The target is YigI, a medium/long-chain acyl-CoA thioesterase, and the binder is a nanobody.

Target sequence: MDMTELGRQVLASQPFSVKLGAELLRLEDGEAELKLPLTRDLLQQHGYAHGGVVSYLADNALTFAGGSALGPDVLTAEFKINYMKGARGEALLARAHTLNSGRRMAVVQCTVYAIQNSGEEVPCAVAQGTIVTRT

Starting nanobody: QVQLQESGGGLVQPGGSLRLSCAASGLTFRIYVVSWYRQAPGKERELVATTVSLTEYKQYADSVKGRFTISRDNAKNTVSLQMNSLKPEDTAVYYCNLASWRNYKVYEYWGQGTQVTVSS

Backbone model:
Amino acid sequence: MDMTELGRQVLASQPFSVKLGAELLRLEDGEAELKLPLTRDLLQQHGYAHGGVVSYLADNALTFAGGSALGPDVLTAEFKINYMKGARGEALLARAHTLNSGRRMAVVQCTVYAIQNSGEEVPCAVAQGTIVTRT
Amino acid sequence: QVQLQESGGGLVQPGGSLRLSCAASGLTFRIYVVSWYRQAPGKERELVATTVSLTEYKQYADSVKGRFTISRDNAKNTVSLQMNSLKPEDTAVYYCNLASWRNYKVYEYWGQGTQVTVSS
């Protein structure tokens, strides 16, 4: 298996990610792409993706991207997210890339997009965080 | 230095059972995706079962669901495949595979394989 396929096995092992329907599109070279189809039960009361769903996808994308450097046994130590727009569309897409990595920690950045029916990607949030090895 | 050794293959009648074992030396299973693959003559190698050692997660090919069970013993550094209700279609060489990553690189190890033959 390549790193993307190995990452898919790890994602499938996360009960919450399976519940939400998250998909790993790419994991390589310090970068991760996660997609989350937006179903009705992921929406907040005004019809946008719930902020918790947006932050979940950012968090997990940061973790996978930093994990490509550090290995599969990692945790998010912290992250900050800025919600720039209400997220409405067919799906969310998180693209994360590693800014810097050392032996036990990586600093990672992520942008979350709302994917439109047309295929257009509209930025809706940005995040940055610190990923660490559990061991 | 890292070595994987499969065992437990053999000849069995349809409906029979076998238990395959994969023992590793020079590493621990904890951070690996551990898989069993099989390859029948003239066919491509196919995934049979996977376990993600960090999470106890298990996944099976549709063709073996309900008949095969992957399990691991971290103390003995072994992974097993219990194969029940065997069919002629299960005839193949079975391989143990361990894979993980670090520093943007995948690393993986393969055993030599063990033959399973299901026939009358």

The site spans the target's N-terminal helix, the helix and loop from Gly67 to Asp73, and a patch around Asp29. Residues are numbered sequentially along each chain, not by an antibody scheme. All structures and effects on binding here come from computation, not experiment.

At the start, the binder's CDR3 sets Trp101 among target Met3, Leu6, Val10 and Pro72, while its Asn103 and Tyr104 form backbone hydrogen bonds with target Ala69 and Ser68. CDR2 lies against target Gln9, Ala12 and Ser13, and CDR1 reaches target Asp73. Each round mutates the incumbent, the best design so far.

Round 1 assesses Arg102 to Gly in CDR3, and the binder is predicted to outperform the starting design. Both residues only graze the target around Ser68 and Ala69, but binder Trp101 now also reaches target Gly7 and Leu27, and binder Ile31 meets target Pro72. Shedding a long, little-used side chain may let the loop settle. Gly102 is carried forward.

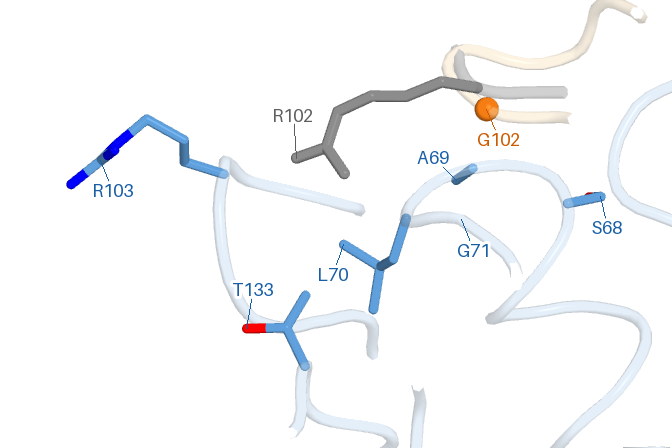
Arg102 to Gly near target Ser68, Ala69, Leu70 and Gly71, with the old side chain gray, the new one orange and target residues blue. Here and below, any dashes link polar atoms that lie close in one sampled model; the discussion ignores those that don't recur across predictions.

In round 2, Ser35 to Arg in CDR1 leaves a weaker predicted binder. Serine has no steady target contact, whereas arginine packs against target Met1. Touching a probably mobile chain end may not repay the cost of fitting a bulky, charged group here.

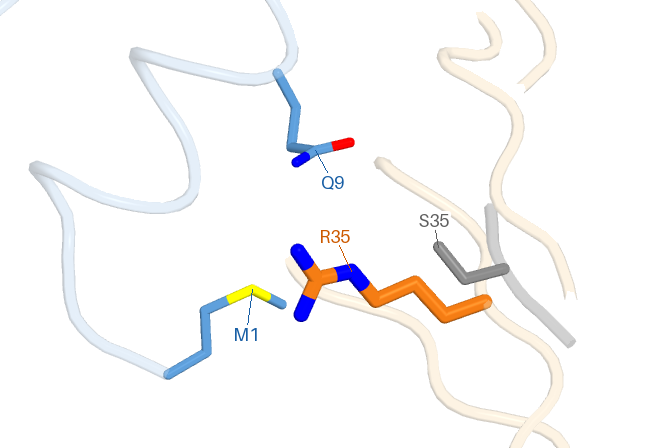
Ser35 to Arg, with target Met1 and Gln9.

Under round 3's Thr50 to Tyr, Leu54 to Lys and Asn103 to Val, predicted affinity goes down sharply. In CDR2, Tyr50 gains packing on target Gln9, but Lys54 gives up leucine's contact with target Pro72 and Asp73. In CDR3, Val103 keeps the backbone bond to target Ala69. The lost packing may contribute, though no mutation is isolated.

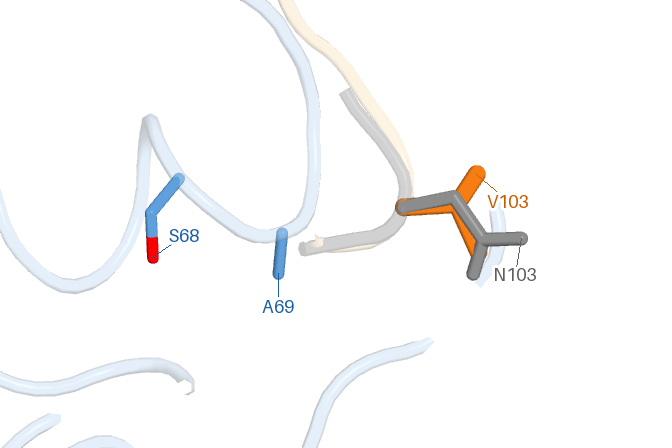
Asn103 to Val beside target Ser68 and Ala69.

Adding Lys105 to Arg in round 4 should make binding no different. Either positively charged CDR3 side chain only brushes target Met3 and Ser68, so there is little to gain or lose. The incumbent stays.

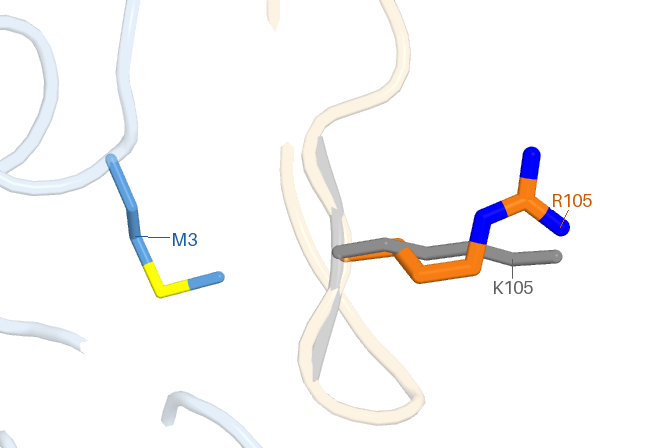
Lys105 to Arg near target Met3.

Round 5's variant, with Asn97 to Phe, Gly102 to Gln and Tyr104 to Gln in CDR3, performs far worse than the incumbent in the prediction. Phe97 packs on target Met1, and Gln102 skims target Leu70. Gln104 touches target Asp29 but lacks tyrosine's hydrogen bonds to the target's Ser68 backbone and Ser101. The loop may be less well anchored, though the blame cannot be divided.

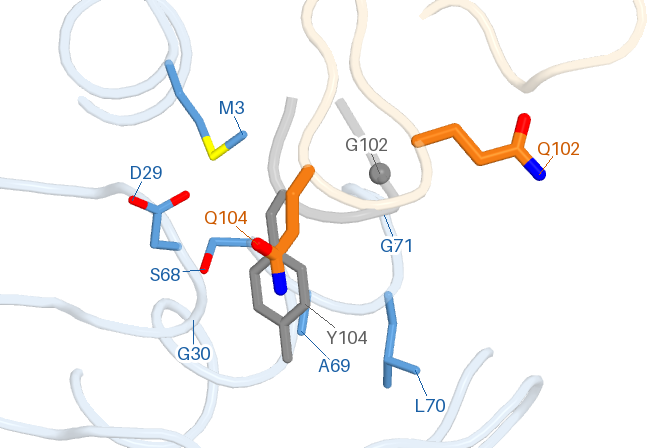
Tyr104 to Gln and Gly102 to Gln, with target Asp29, Gly30 and Ser68 to Gly71.

With Tyr57 to Ser in place in round 6, the target is predicted to be engaged about as well as by the incumbent. This CDR2 position loses target Ala12 but keeps Ser13, suggesting that the ring is dispensable. Tyr57 is retained.

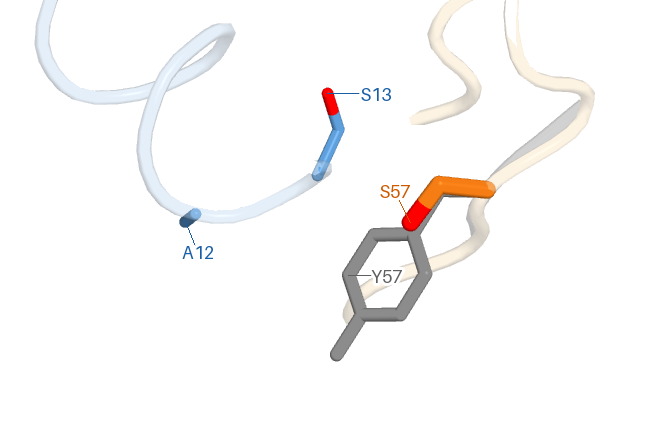
Tyr57 to Ser against target Ala12 and Ser13.

Round 7 assesses Arg30 to Thr in CDR1, and the modelled binder performs like the incumbent. Arginine forms a salt bridge with target Asp73 but also sits near the like-charged target Arg134; threonine makes no steady contact. Losing an attraction and a repulsion together may roughly cancel. The mutation is not adopted in this round.

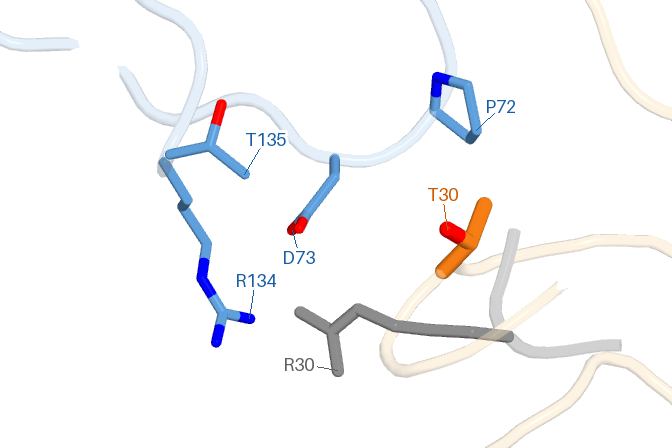
Arg30 to Thr near target Asp73 and Arg134.

In round 8, Ser100 to Leu in CDR3 leaves a binder expected to be weaker. Leucine merely grazes target Leu6, as serine does. Meanwhile binder Arg30 loses its salt bridge, and binder Ile31 and Leu54 lose target Pro72. The larger side chain may be disturbing the neighboring loops.

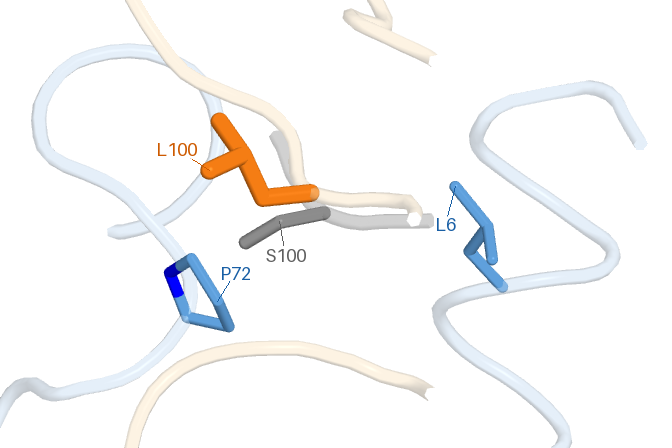
Ser100 to Leu, with target Leu6 and Pro72.

Under Tyr104 to Met in round 9, computed affinity goes down. Methionine keeps the backbone bond to target Ser68 and packs more widely, adding target Asp29 and Ser68, but the hydrogen bond to target Ser101 disappears. Extra nonpolar contact seems a poor substitute for hydrogen bonding in this polar patch.

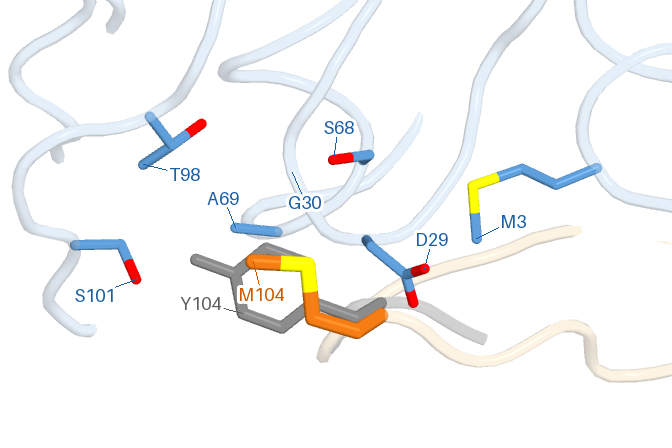
Tyr104 to Met among target Asp29, Gly30, Ser68, Ala69 and Ser101.

Adding Glu56 to Asp, Ser100 to Thr and Tyr104 to Asn in round 10 should make binding tighter. Position 56 in CDR2 has no steady target contact either way, and Thr100 stays marginal. Asn104 keeps the backbone pairing with target Ser68 and, in place of the bond to target Ser101, hydrogen-bonds to Ser68 and the backbones of target Gly30 and Ala69. Its short amide appears well matched to these groups, but its share of the gain is not isolated. All three mutations are carried forward.

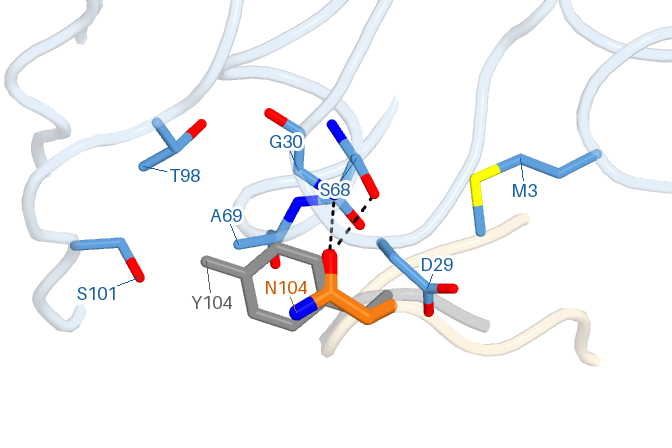
Tyr104 to Asn among target Asp29, Gly30, Ser68 and Ala69.

Round 11's variant, with Leu54 to Val, Tyr57 to Asn and Val106 to Ile, is predicted to perform far worse than the incumbent. Val54 no longer packs on target Pro72 and Asp73, and Asn57 trades packing on target Ala12 for a bond to its backbone. In CDR3, Ile106 keeps valine's contacts with target Asp2, Met3 and Leu6. Binder Thr55 and Asn104 lose hydrogen bonds to target Ser13 and Ser68, respectively, so the cost may be spread across the interface.

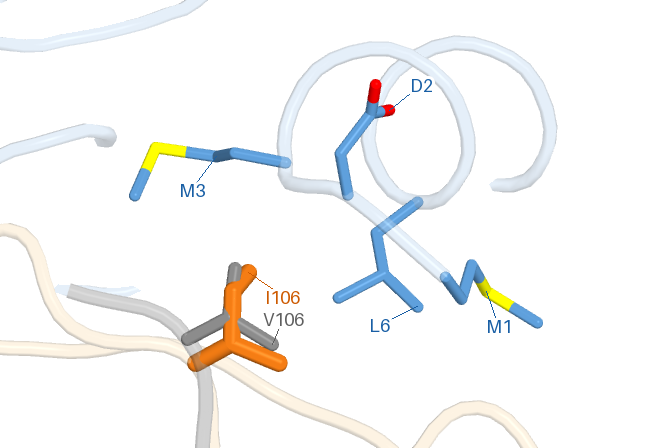
Val106 to Ile against target Met1, Asp2, Met3 and Leu6.

With Lys105 to Arg in place in round 12, modelled engagement of the target matches the incumbent's. Both side chains again make only glancing contact with target Met3, and lysine stays.

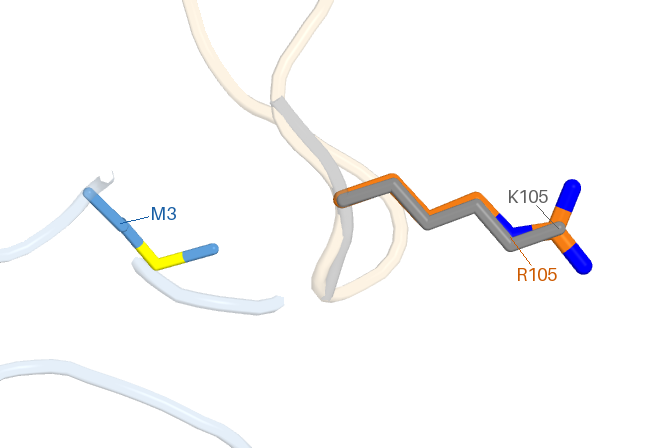
Lys105 to Arg beside target Met3.

Round 13 assesses Tyr57 to His, and the binder is computed to perform like the incumbent. The smaller ring covers the same target residues, Ala12 and Ser13, which fits the tolerance seen with serine. The incumbent is unchanged.

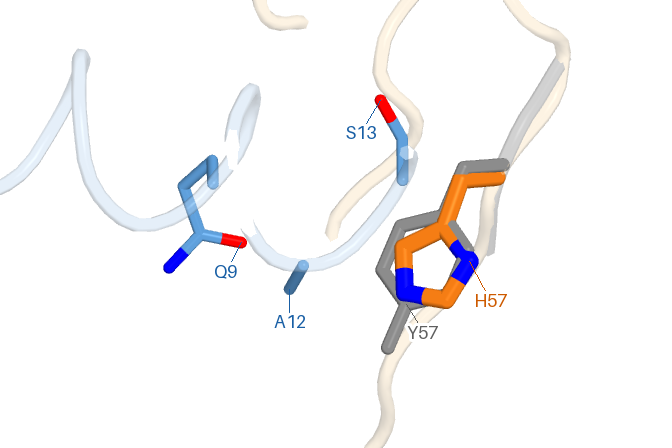
Tyr57 to His, with target Gln9, Ala12 and Ser13.

In round 14, Tyr57 to Arg, Ala99 to Tyr and Glu108 to Arg leave a far weaker predicted binder. The variant cannot be placed reliably on the target, so its contacts are unknown. In the incumbent's CDR3, Ala99 packs on target Leu6 and Glu108 bonds to the backbone of target Met1. Crowding at the former or charge reversal at the latter could be responsible.

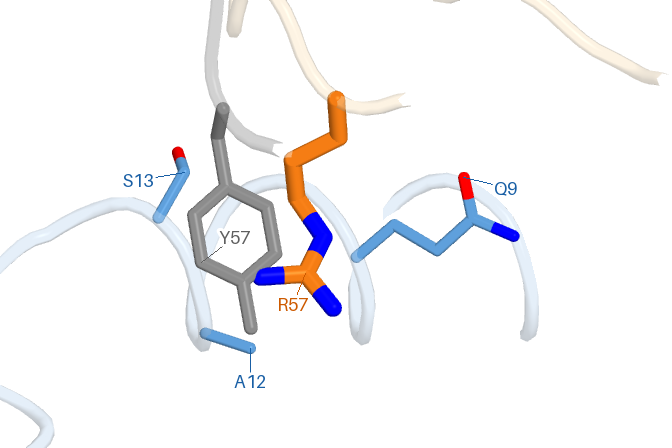
Tyr57 to Arg, with target Gln9, Ala12 and Ser13.

Under Trp101 to Phe in round 15, predicted affinity holds steady. Phenylalanine loses the hydrogen bond to the target's Gly67 backbone and some packing, including on target Val10, yet still lies among target Met3, Leu6, Leu27 and Pro72. An aromatic ring in this hydrophobic pocket seems to be enough. Trp101 is retained.

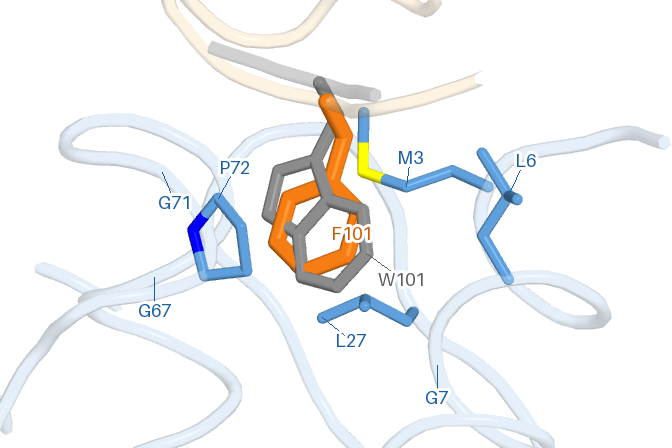
Trp101 to Phe among target Met3, Leu6, Leu27, Gly67 and Pro72.

Adding Tyr57 to Lys, Gly102 to Pro and Asn104 to Thr in round 16 should make binding much weaker. No dependable model of the complex emerges. Proline restricts the backbone where glycine is flexible, and threonine lacks asparagine's amide, so CDR3 may lose its fit; the individual effects are unknown.

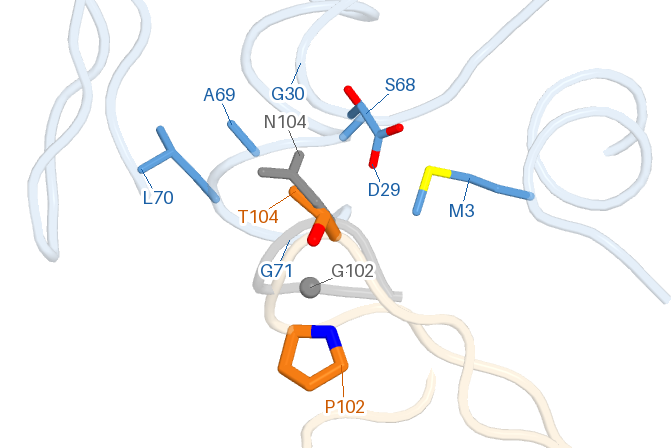
Asn104 to Thr and Gly102 to Pro, with target Asp29, Gly30 and Ser68 to Gly71.

In round 17, the Arg30 to Thr variant is predicted to perform better than the incumbent. Unlike in round 7, threonine hydrogen-bonds to target Asp73, replacing the salt bridge without putting a positive charge near target Arg134. Binder Ile31 takes over from Leu54 in packing on target Pro72 and Asp73. The benefit apparently depends on the background, which now includes round 10's mutations. Thr30 is carried forward.

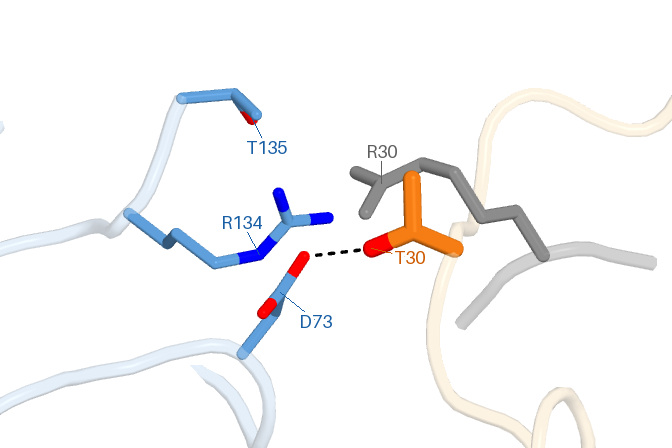
Arg30 to Thr beside target Asp73 and Arg134.

With Tyr57 to Leu, Asn103 to Leu and Lys105 to Pro in place in round 18, predicted engagement is far worse than the incumbent's. Leu57 lacks tyrosine's hydrogen bond to target Gln9, Leu103 loses the backbone bond to target Ala69, and Pro105 has no steady contact. Binder Asn104 gains a bond to target Asp29 but loses those to Gly30 and Ser68. Mutating both its neighbors plausibly distorts the loop.

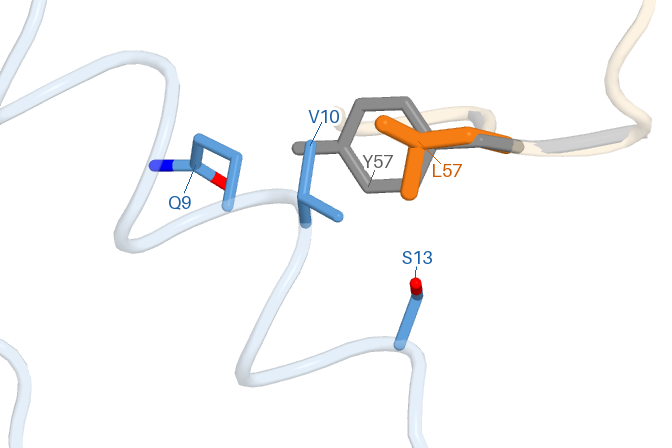
Tyr57 to Leu near target Gln9, Val10 and Ser13, with the old binder laid onto the new pose.

The best design overall is round 17's, combining Arg30 to Thr, Glu56 to Asp, Ser100 to Thr, Arg102 to Gly and Tyr104 to Asn. It is predicted to bind far better than the start, with a confidently modelled interface.

Final nanobody: QVQLQESGGGLVQPGGSLRLSCAASGLTFTIYVVSWYRQAPGKERELVATTVSLTDYKQYADSVKGRFTISRDNAKNTVSLQMNSLKPEDTAVYYCNLATWGNNKVYEYWGQGTQVTVSS

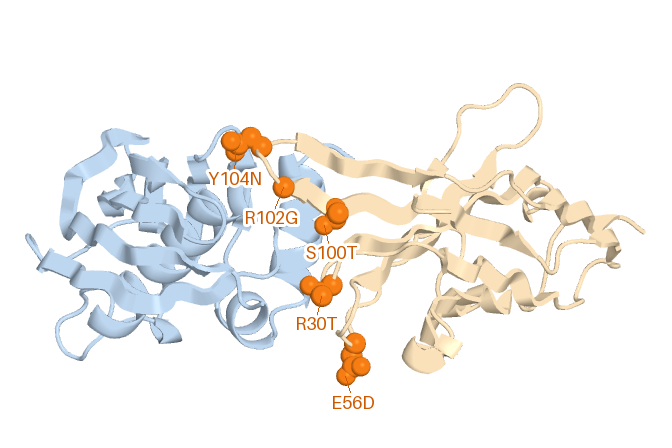
The whole final complex, with the target pale blue, the binder pale orange and side chains that differ from the start as orange spheres.

For this target, the predictions favor an interface led by CDR3. Binder position 101 wants an aromatic, Trp or Phe, with Ala99 and Val106 packing alongside on target Leu6. Gly suits position 102, and positions 103 and 104 should keep their backbone bonds to target Ala69 and Ser68, with a hydrogen-bonding side chain at 104, Asn in the best design. At position 30, a neutral Thr is favored when it can reach target Asp73. CDR2 covers target Gln9 to Ser13, where binder position 57 accepts Tyr, His or Ser; position 105 takes Lys or Arg. The predictions disfavor Arg at 35, Leu at 100 and Met at 104. Proline at 102 or 105 and Tyr at 99 also warrant caution, though each appears only alongside other mutations.